Substitutions in a nanobody directed at an MqsR family toxin

The nanobody covered a mostly helical surface of its target, a bacterial MqsR family toxin from a type II toxin-antitoxin system. On this surface, a patch of aliphatic side chains lay among aspartates and glutamates, next to the polar end of a neighbouring helix. All structures and outcomes described here were computed, and none was checked by experiment.

Target sequence: MGATYDLGLIKSLVAQNRYLITKSAMQTALEIGFDDVDIIECIVEELAESHFYKTMPAIMAKAVGLWQDVYRIYFRSQHVYLKLQINAQTKAVIISFKEDTSLH

Starting nanobody, numbered sequentially rather than by an antibody scheme: DVQLVESGGGVVQPGGSLRLSCVASGYTGDFNYMGWYRQAPGKEREKVAHIMLGGSIYYADSAKGRFTISRDESKNTVYLQMNSLRPEDTAAYYCRALSVTYVKFYWGQGTLVTVSS

Structure prediction before any mutation:
């Protein structure tokens, strides 16, 4: 019961500048004190398979084979909820990067 | 493993200019992200500027209009041209780069910039 997307591939795509951060993910990251380079650092340097929480279908569930992997990680004194996918153009997509409130 | 070596720091008067250079070891083109940070005594390290392969550039508010980041792809080198320097620009300046090969960020050892009257 592992992640849909290989985390090593996600990290490699991010390092290659083959990624997108959604507007909502960027906004919520900024709200907890993180810019785009902090998001990249978290994924590349800190995120591990042990942080994998679950896989879920995209909200627009009519997209066949569109799955999103959720990670939960303690990063720079913040509990972070991180949602990732790889899109059809083979880019890593950061769907969510926000405070993980499920621990309260 | 990757090494980043900064140069070009020194002592200048207010209003002066310096050009910092940082050379990264490794394959040509291995660094999509290259950037500059600085840390003044007693302060947190802060971003100054970064440049992506393909030309996307970011400047911190403190750097806009005075500093210019550029890169030489053939030499894995990033530059910071600093003009109109002020005493508050006094800091250790650090190069940072993200290696595609190693999937890891690296820091240089820093070069000191002192702006004093």
């Amino acid at each position: 019961m592992g992640a849909t997307y290989d985390l090593g591939l996600i990290k490699s795509l991010v390092a290659q500048n083959r990624y997108l951060i959604t507007k909502s993910a960027m906004q919520t990251a900024l709200e907890i004190g993180f810019d785009d380079v902090d998001i990249i650092e978290c994924i590349v340097e800190e995120l591990a398979e042990s942080h994998f929480y679950k896989t879920m279908p995209a909200i627009m569930a009519k997209a066949v084979g569109l799955w999103q992997d959720v990670y939960r990680i303690y990063f720079r004194s913040q509990h972070v909820y991180l949602k990732l996918q790889i899109n059809a153009q083979t880019k890593a997509v950061i769907i969510s990067f926000k405070e993980d409130t499920s621990l309260h | 493993d990757v090494q980043l070596v900064e140069s070009g720091g020194g002592v200048v008067q207010p209003g002066g200019s310096l050009r910092l250079s940082c050379v990264a070891s490794g394959y040509t083109g291995d660094f999509n992200y290259m950037g500059w940070y600085r840390q003044a005594p007693g302060k947190e390290r802060e971003k100054v500027a970064h440049i992506m392969l393909g030309g996307s550039i970011y400047y911190a508010d403190s750097a806009k209009g005075r500093f210019t980041i550029s890169r030489d792809e053939s030499k894995n080198t990033v530059y910071l041209q600093m003009n109109s320097l002020r005493p508050e620009d006094t800091a250790a300046y650090y190069c940072r780069a993200l290696s595609v090969t190693y999937v890891k960020f690296y820091w240089g050892q820093g070069t000191l910039v002192t702006v004093s009257s």

At the start, the binder's CDR1 residue Asn32 hydrogen-bonded to the backbone of target Ala15 and Gln16. In CDR3, Leu98 rested on target Ala15, Phe105 lay across the aliphatic patch, and Arg96 formed a salt bridge with target Glu41. Framework Lys47 paired with target Asp35. Each variant was compared with the reference, meaning the best design up to that point.

M52F, in CDR2, left predicted affinity about the same. Methionine had touched target Asn17, whereas phenylalanine reached target Ile40, apparently an even trade. The starting design remained the reference.

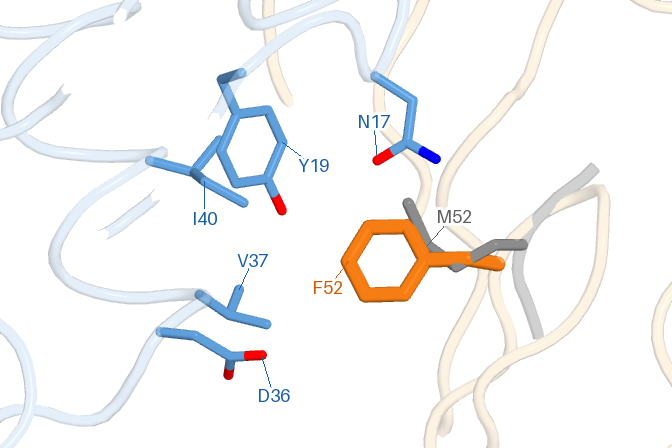
M52F near target Asn17 and Ile40, with the old side chain gray, the new one orange and target residues blue. Only one of the repeated predictions is pictured each time, with dashes for its possible hydrogen bonds; the text counts only contacts that most of the models share.

F105W, in CDR3, was expected to reduce affinity. Phenylalanine had packed against target Val37, Ile40, Glu41 and Glu45. Tryptophan kept the glutamate contacts and the backbone hydrogen bond to Glu45, but exchanged Val37 and Ile40 for target Val44. The larger ring probably fitted less well, and a new contact between binder Val103 and target Ser12 did not compensate.

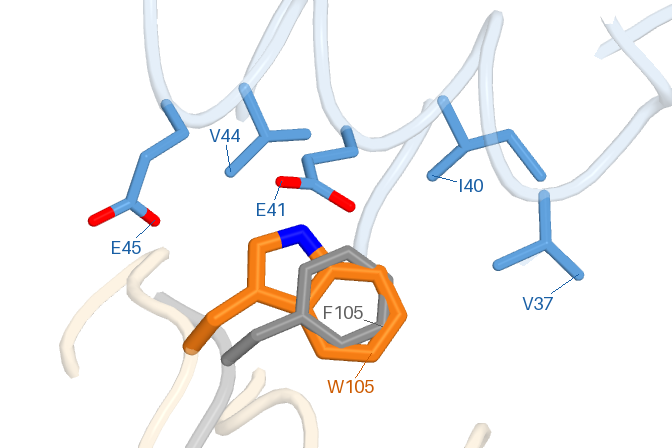
F105W with target Val37, Ile40, Glu41, Val44 and Glu45.

Y58K, in CDR2, made no appreciable difference to computed binding. Tyrosine had lacked a steady partner, and lysine formed a salt bridge with target Asp36. Elsewhere, binder Val103 gained target Ser12 while binder Phe105 lost target Val37, so the changes may have cancelled. The substitution was not retained.

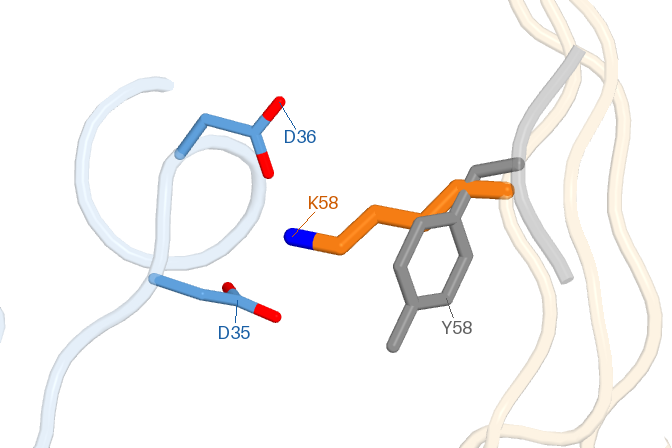
Y58K beside target Asp35 and Asp36.

With F105T, predicted affinity fell sharply. The nanobody could no longer be placed reliably on the target. A short, polar threonine presumably could not cover the surface that the phenyl ring had spanned.

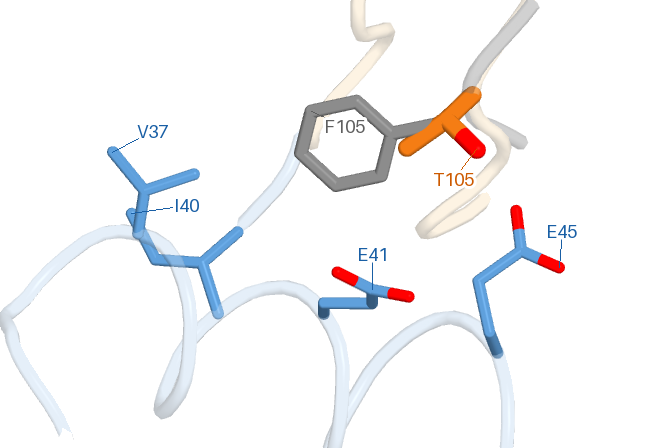
F105T overlaid on the reference pose, with target Val37, Ile40, Glu41 and Glu45.

N32I, in CDR1, was predicted to destabilize the complex severely. Asparagine had bonded to the target backbone and nestled against target Gln16 and Asn17, while the variant had no dependable binding geometry. An isoleucine side chain cannot form hydrogen bonds, so it likely removed an anchor at the helix end.

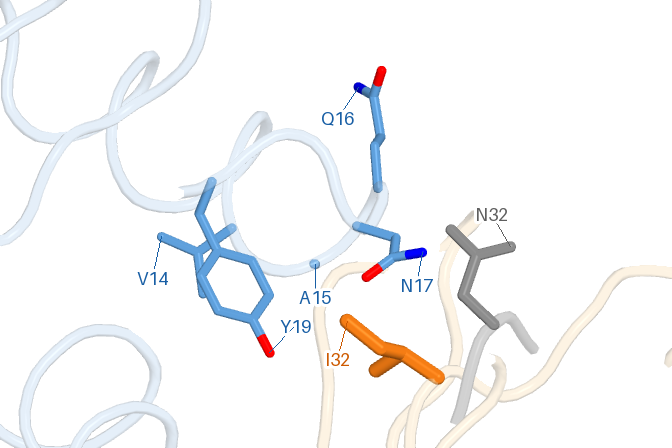
N32I near target Ala15, Gln16 and Asn17.

L53I, in CDR2, was expected to enhance affinity. Leucine had only grazed target Asn17. Isoleucine packed against both Gln16 and Asn17, with a backbone hydrogen bond to the latter. Branching closer to the main chain may have seated the loop better, although binder Asn32 stopped packing against target Gln16, as did binder Met52 against target Asn17. This variant became the reference.

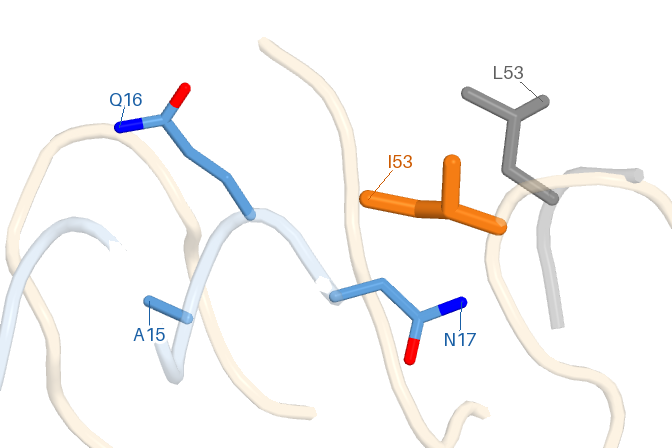
L53I with target Ala15, Gln16 and Asn17.

Computed binding went down steeply with L98V, in CDR3. Leucine had rested on target Ala15, but the nanobody now adopted a different pose, with valine against target Leu30. The size and shape of leucine may have been needed to hold the original arrangement.

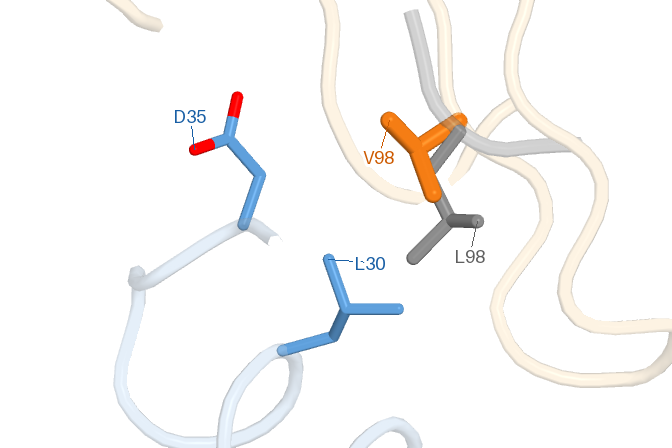
L98V with the reference binder superimposed on the variant's pose, showing target Leu30 and Asp35.

The Y33L variant, altered in CDR1, was predicted to bind more tightly. In the current reference, tyrosine had hydrogen-bonded to target Tyr19 and Asp36 and touched target Val37 and Ile40. Leucine kept only Val37, so the contacts alone did not explain the gain. Y33L was carried forward alongside L53I.

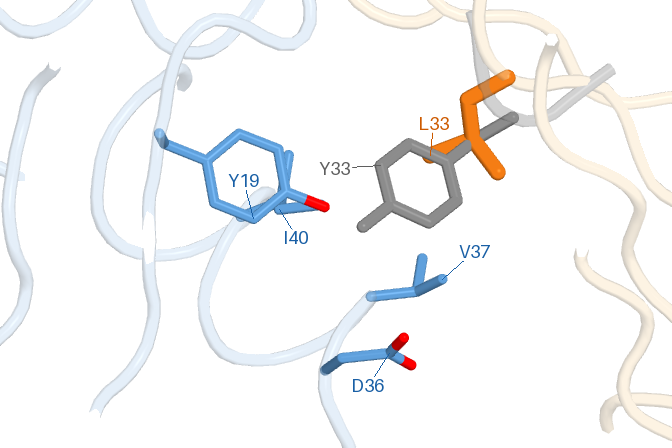
Y33L among target Tyr19, Asp36, Val37 and Ile40.

M52F, repeated on this new reference, left computed binding essentially unchanged. Methionine had only brushed the target, whereas phenylalanine packed against target Asp36, Val37 and Ile40. The closer contact brought no evident benefit, and methionine stayed.

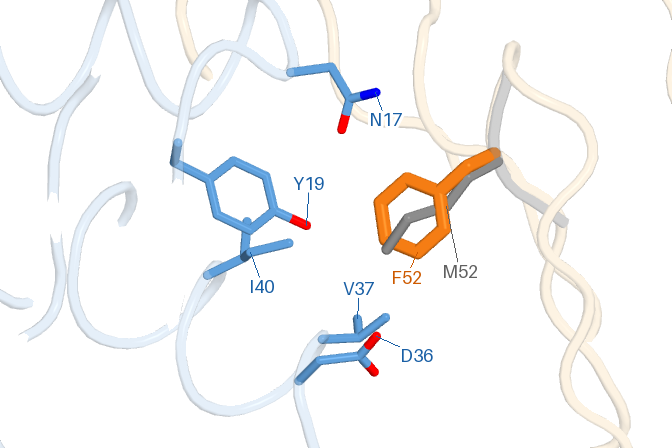
M52F with target Asn17, Tyr19, Asp36, Val37 and Ile40.

F105L was expected to reduce affinity greatly. Leucine retained target Glu41 and Glu45, including the backbone hydrogen bond, but lost target Val37 and Ile40. Being hydrophobic was apparently not enough without the length and flat face of the ring.

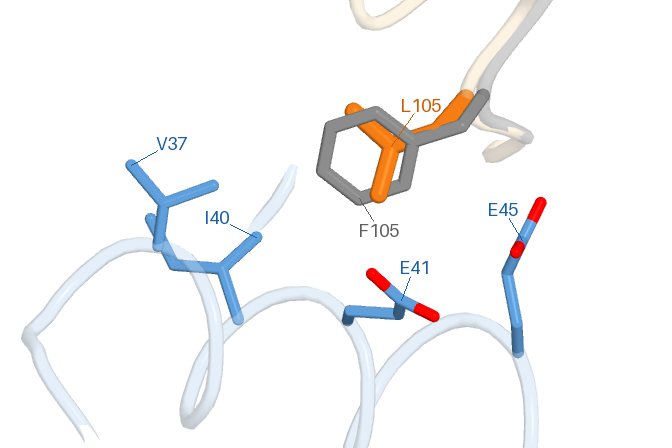
F105L beside target Val37, Ile40, Glu41 and Glu45.

The CDR3 pair L98M/S99P was predicted to bind far more weakly. The pose changed, with methionine meeting target Met26 where leucine had met target Ala15. Serine had lightly touched Ala15, and proline found no lasting contact. Proline may have distorted the loop, but the effects of the two substitutions could not be separated.

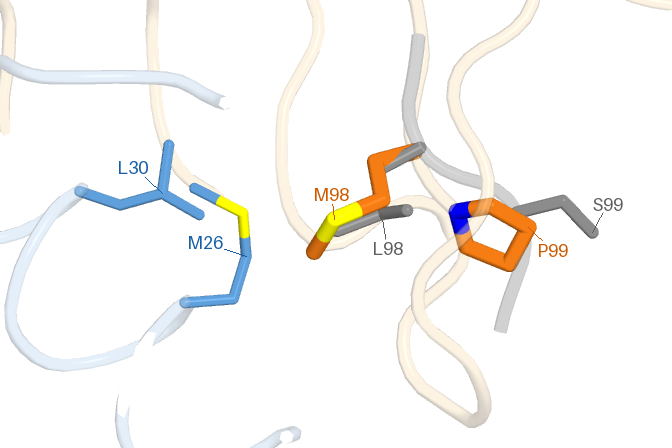
L98M/S99P with the reference binder superimposed on the variant's pose, showing target Met26 and Leu30.

With L33M/Y58H, predicted affinity fell. Methionine touched target Val37 as leucine had, while histidine lost the faint contact that tyrosine had made with target Asp35. Binder Asn32 also moved a hydrogen bond from the backbone of target Gln16 to that of Val14, and packed against target Ala15. That rearrangement may have been costly, though neither substitution could be blamed individually.

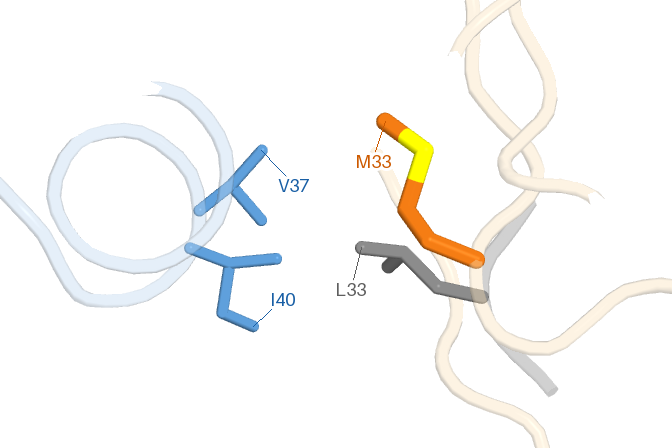
The L33M substitution with target Val37 and Ile40.

With F105V, computed binding went down by a wide margin. Phenylalanine had stretched from target Val37 to Glu45, whereas the valine variant settled into no convincing position. Valine is nonpolar but about as short as threonine, which suggested that polarity alone had not caused the earlier loss with F105T.

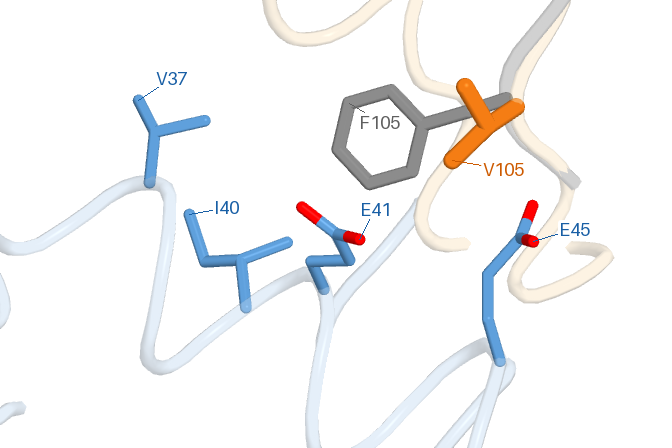
F105V overlaid on the reference pose, with target Val37, Ile40, Glu41 and Glu45.

L33F was predicted to destabilize the complex. Phenylalanine preserved the contact with target Val37, but binder His50 lost its own contact there, while binder Asn32 regained packing against target Gln16. The ring may have crowded its neighbours, which would also fit the preference for leucine over tyrosine.

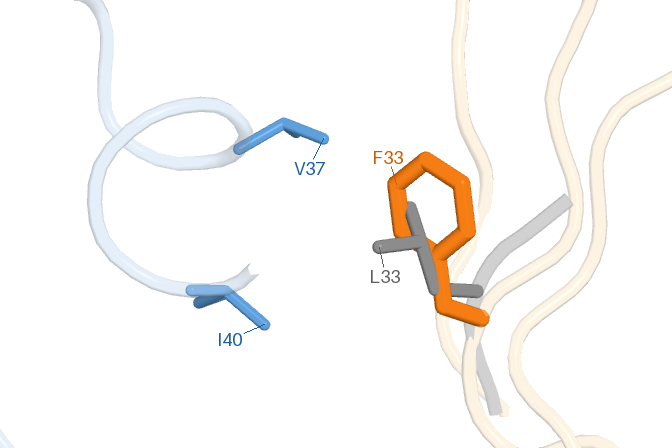
L33F next to target Val37 and Ile40.

The F105H variant was predicted to bind much more weakly. No trustworthy arrangement of the complex emerged. Histidine offers a flat ring, but a smaller and more polar one, probably a poor match for target Val37 and Ile40, where phenylalanine had lain.

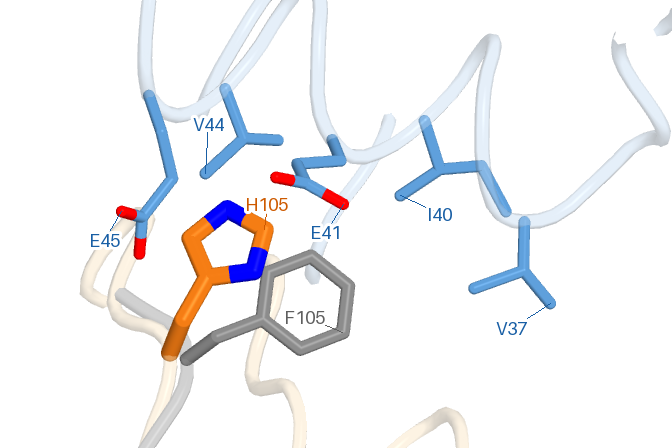
F105H overlaid on the reference pose, with target Val37, Ile40, Glu41, Val44 and Glu45.

F105I was expected to reduce affinity drastically. The nanobody's placement was again uncertain, so no new contacts could be assigned. Like valine and threonine, isoleucine branches next to the backbone, and it likely could not reach across the patch as phenylalanine had.

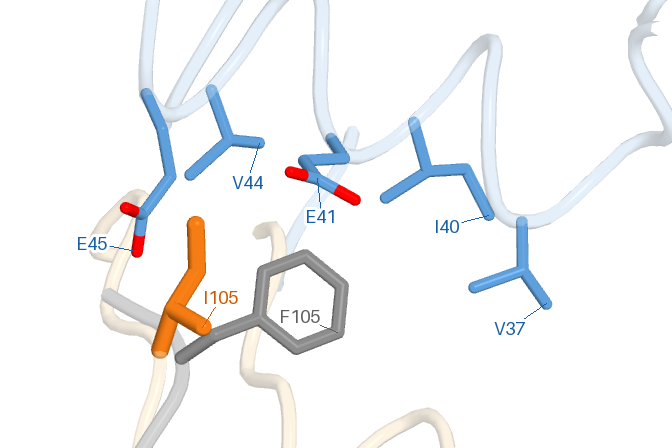
F105I overlaid on the reference pose, with target Val37, Ile40, Glu41, Val44 and Glu45.

M52F/Y58K was predicted to stabilize the complex. Both original side chains had only skimmed the target. Now phenylalanine packed against target Val37 and Ile40, and lysine formed a salt bridge with target Asp36. In the binder's framework, Tyr37 gained a hydrogen bond to target Glu41, and Lys47 a salt bridge with target Asp38. Binder Leu33 shifted from target Val37 to Ile40, while binder Phe105 lost target Val37 and its backbone hydrogen bond to target Glu45. Each substitution had been neutral alone, so the pair may have cooperated, although Y58K had been tried singly only on the starting design. Both were kept.

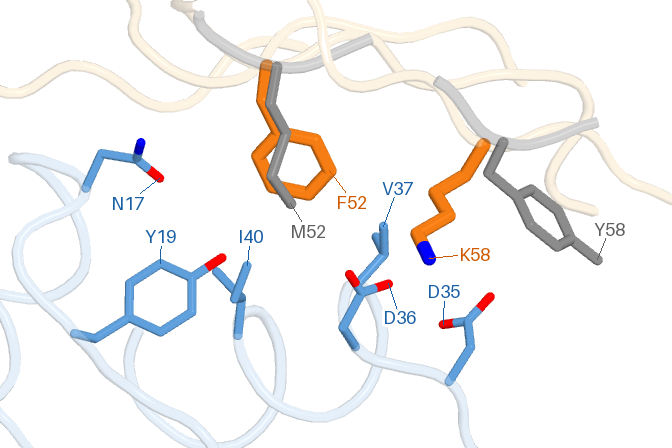
M52F/Y58K with target Asp35, Asp36, Val37 and Ile40.

The best design overall was therefore Y33L/M52F/L53I/Y58K. It was predicted to bind far more tightly than the starting nanobody, and its interface was modelled with confidence.

Final nanobody: DVQLVESGGGVVQPGGSLRLSCVASGYTGDFNLMGWYRQAPGKEREKVAHIFIGGSIKYADSAKGRFTISRDESKNTVYLQMNSLRPEDTAAYYCRALSVTYVKFYWGQGTLVTVSS

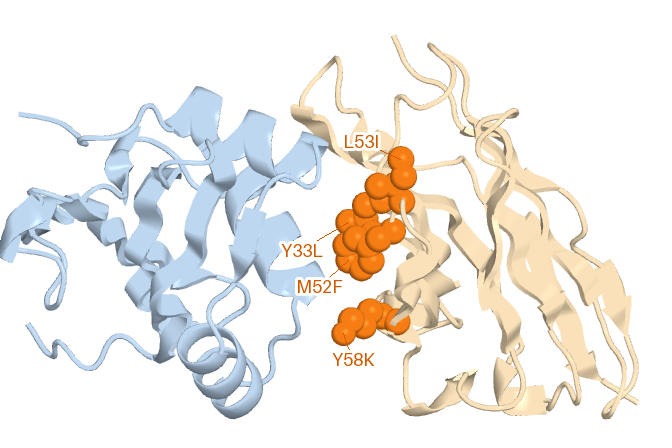
The whole final complex, with the target pale blue, the binder pale orange and the side chains of Y33L/M52F/L53I/Y58K as orange spheres.

For this target, the predictions favored keeping three binder residues above all. Phe105 covered the patch around target Ile40 and Glu41, and every smaller replacement did far worse, while tryptophan cost less but still fell short. Asn32 supplied hydrogen bonds to the backbone of target Ala15 and Gln16, a role that isoleucine could not fill. Leu98 sat against target Ala15, and both variants that altered it moved to a different, much less favorable pose.

Around that core, the predictions favored leucine over an aromatic ring at binder position 33, and isoleucine over leucine at position 53, beside target Asn17. They also favored the pairing of binder Phe52, on target Val37 and Ile40, with binder Lys58, which joined Lys47 and Arg96 in matching the target's acidic rim with positive charge. Counting on an added contact by itself was best avoided, since a new salt bridge or closer packing could leave computed binding unchanged.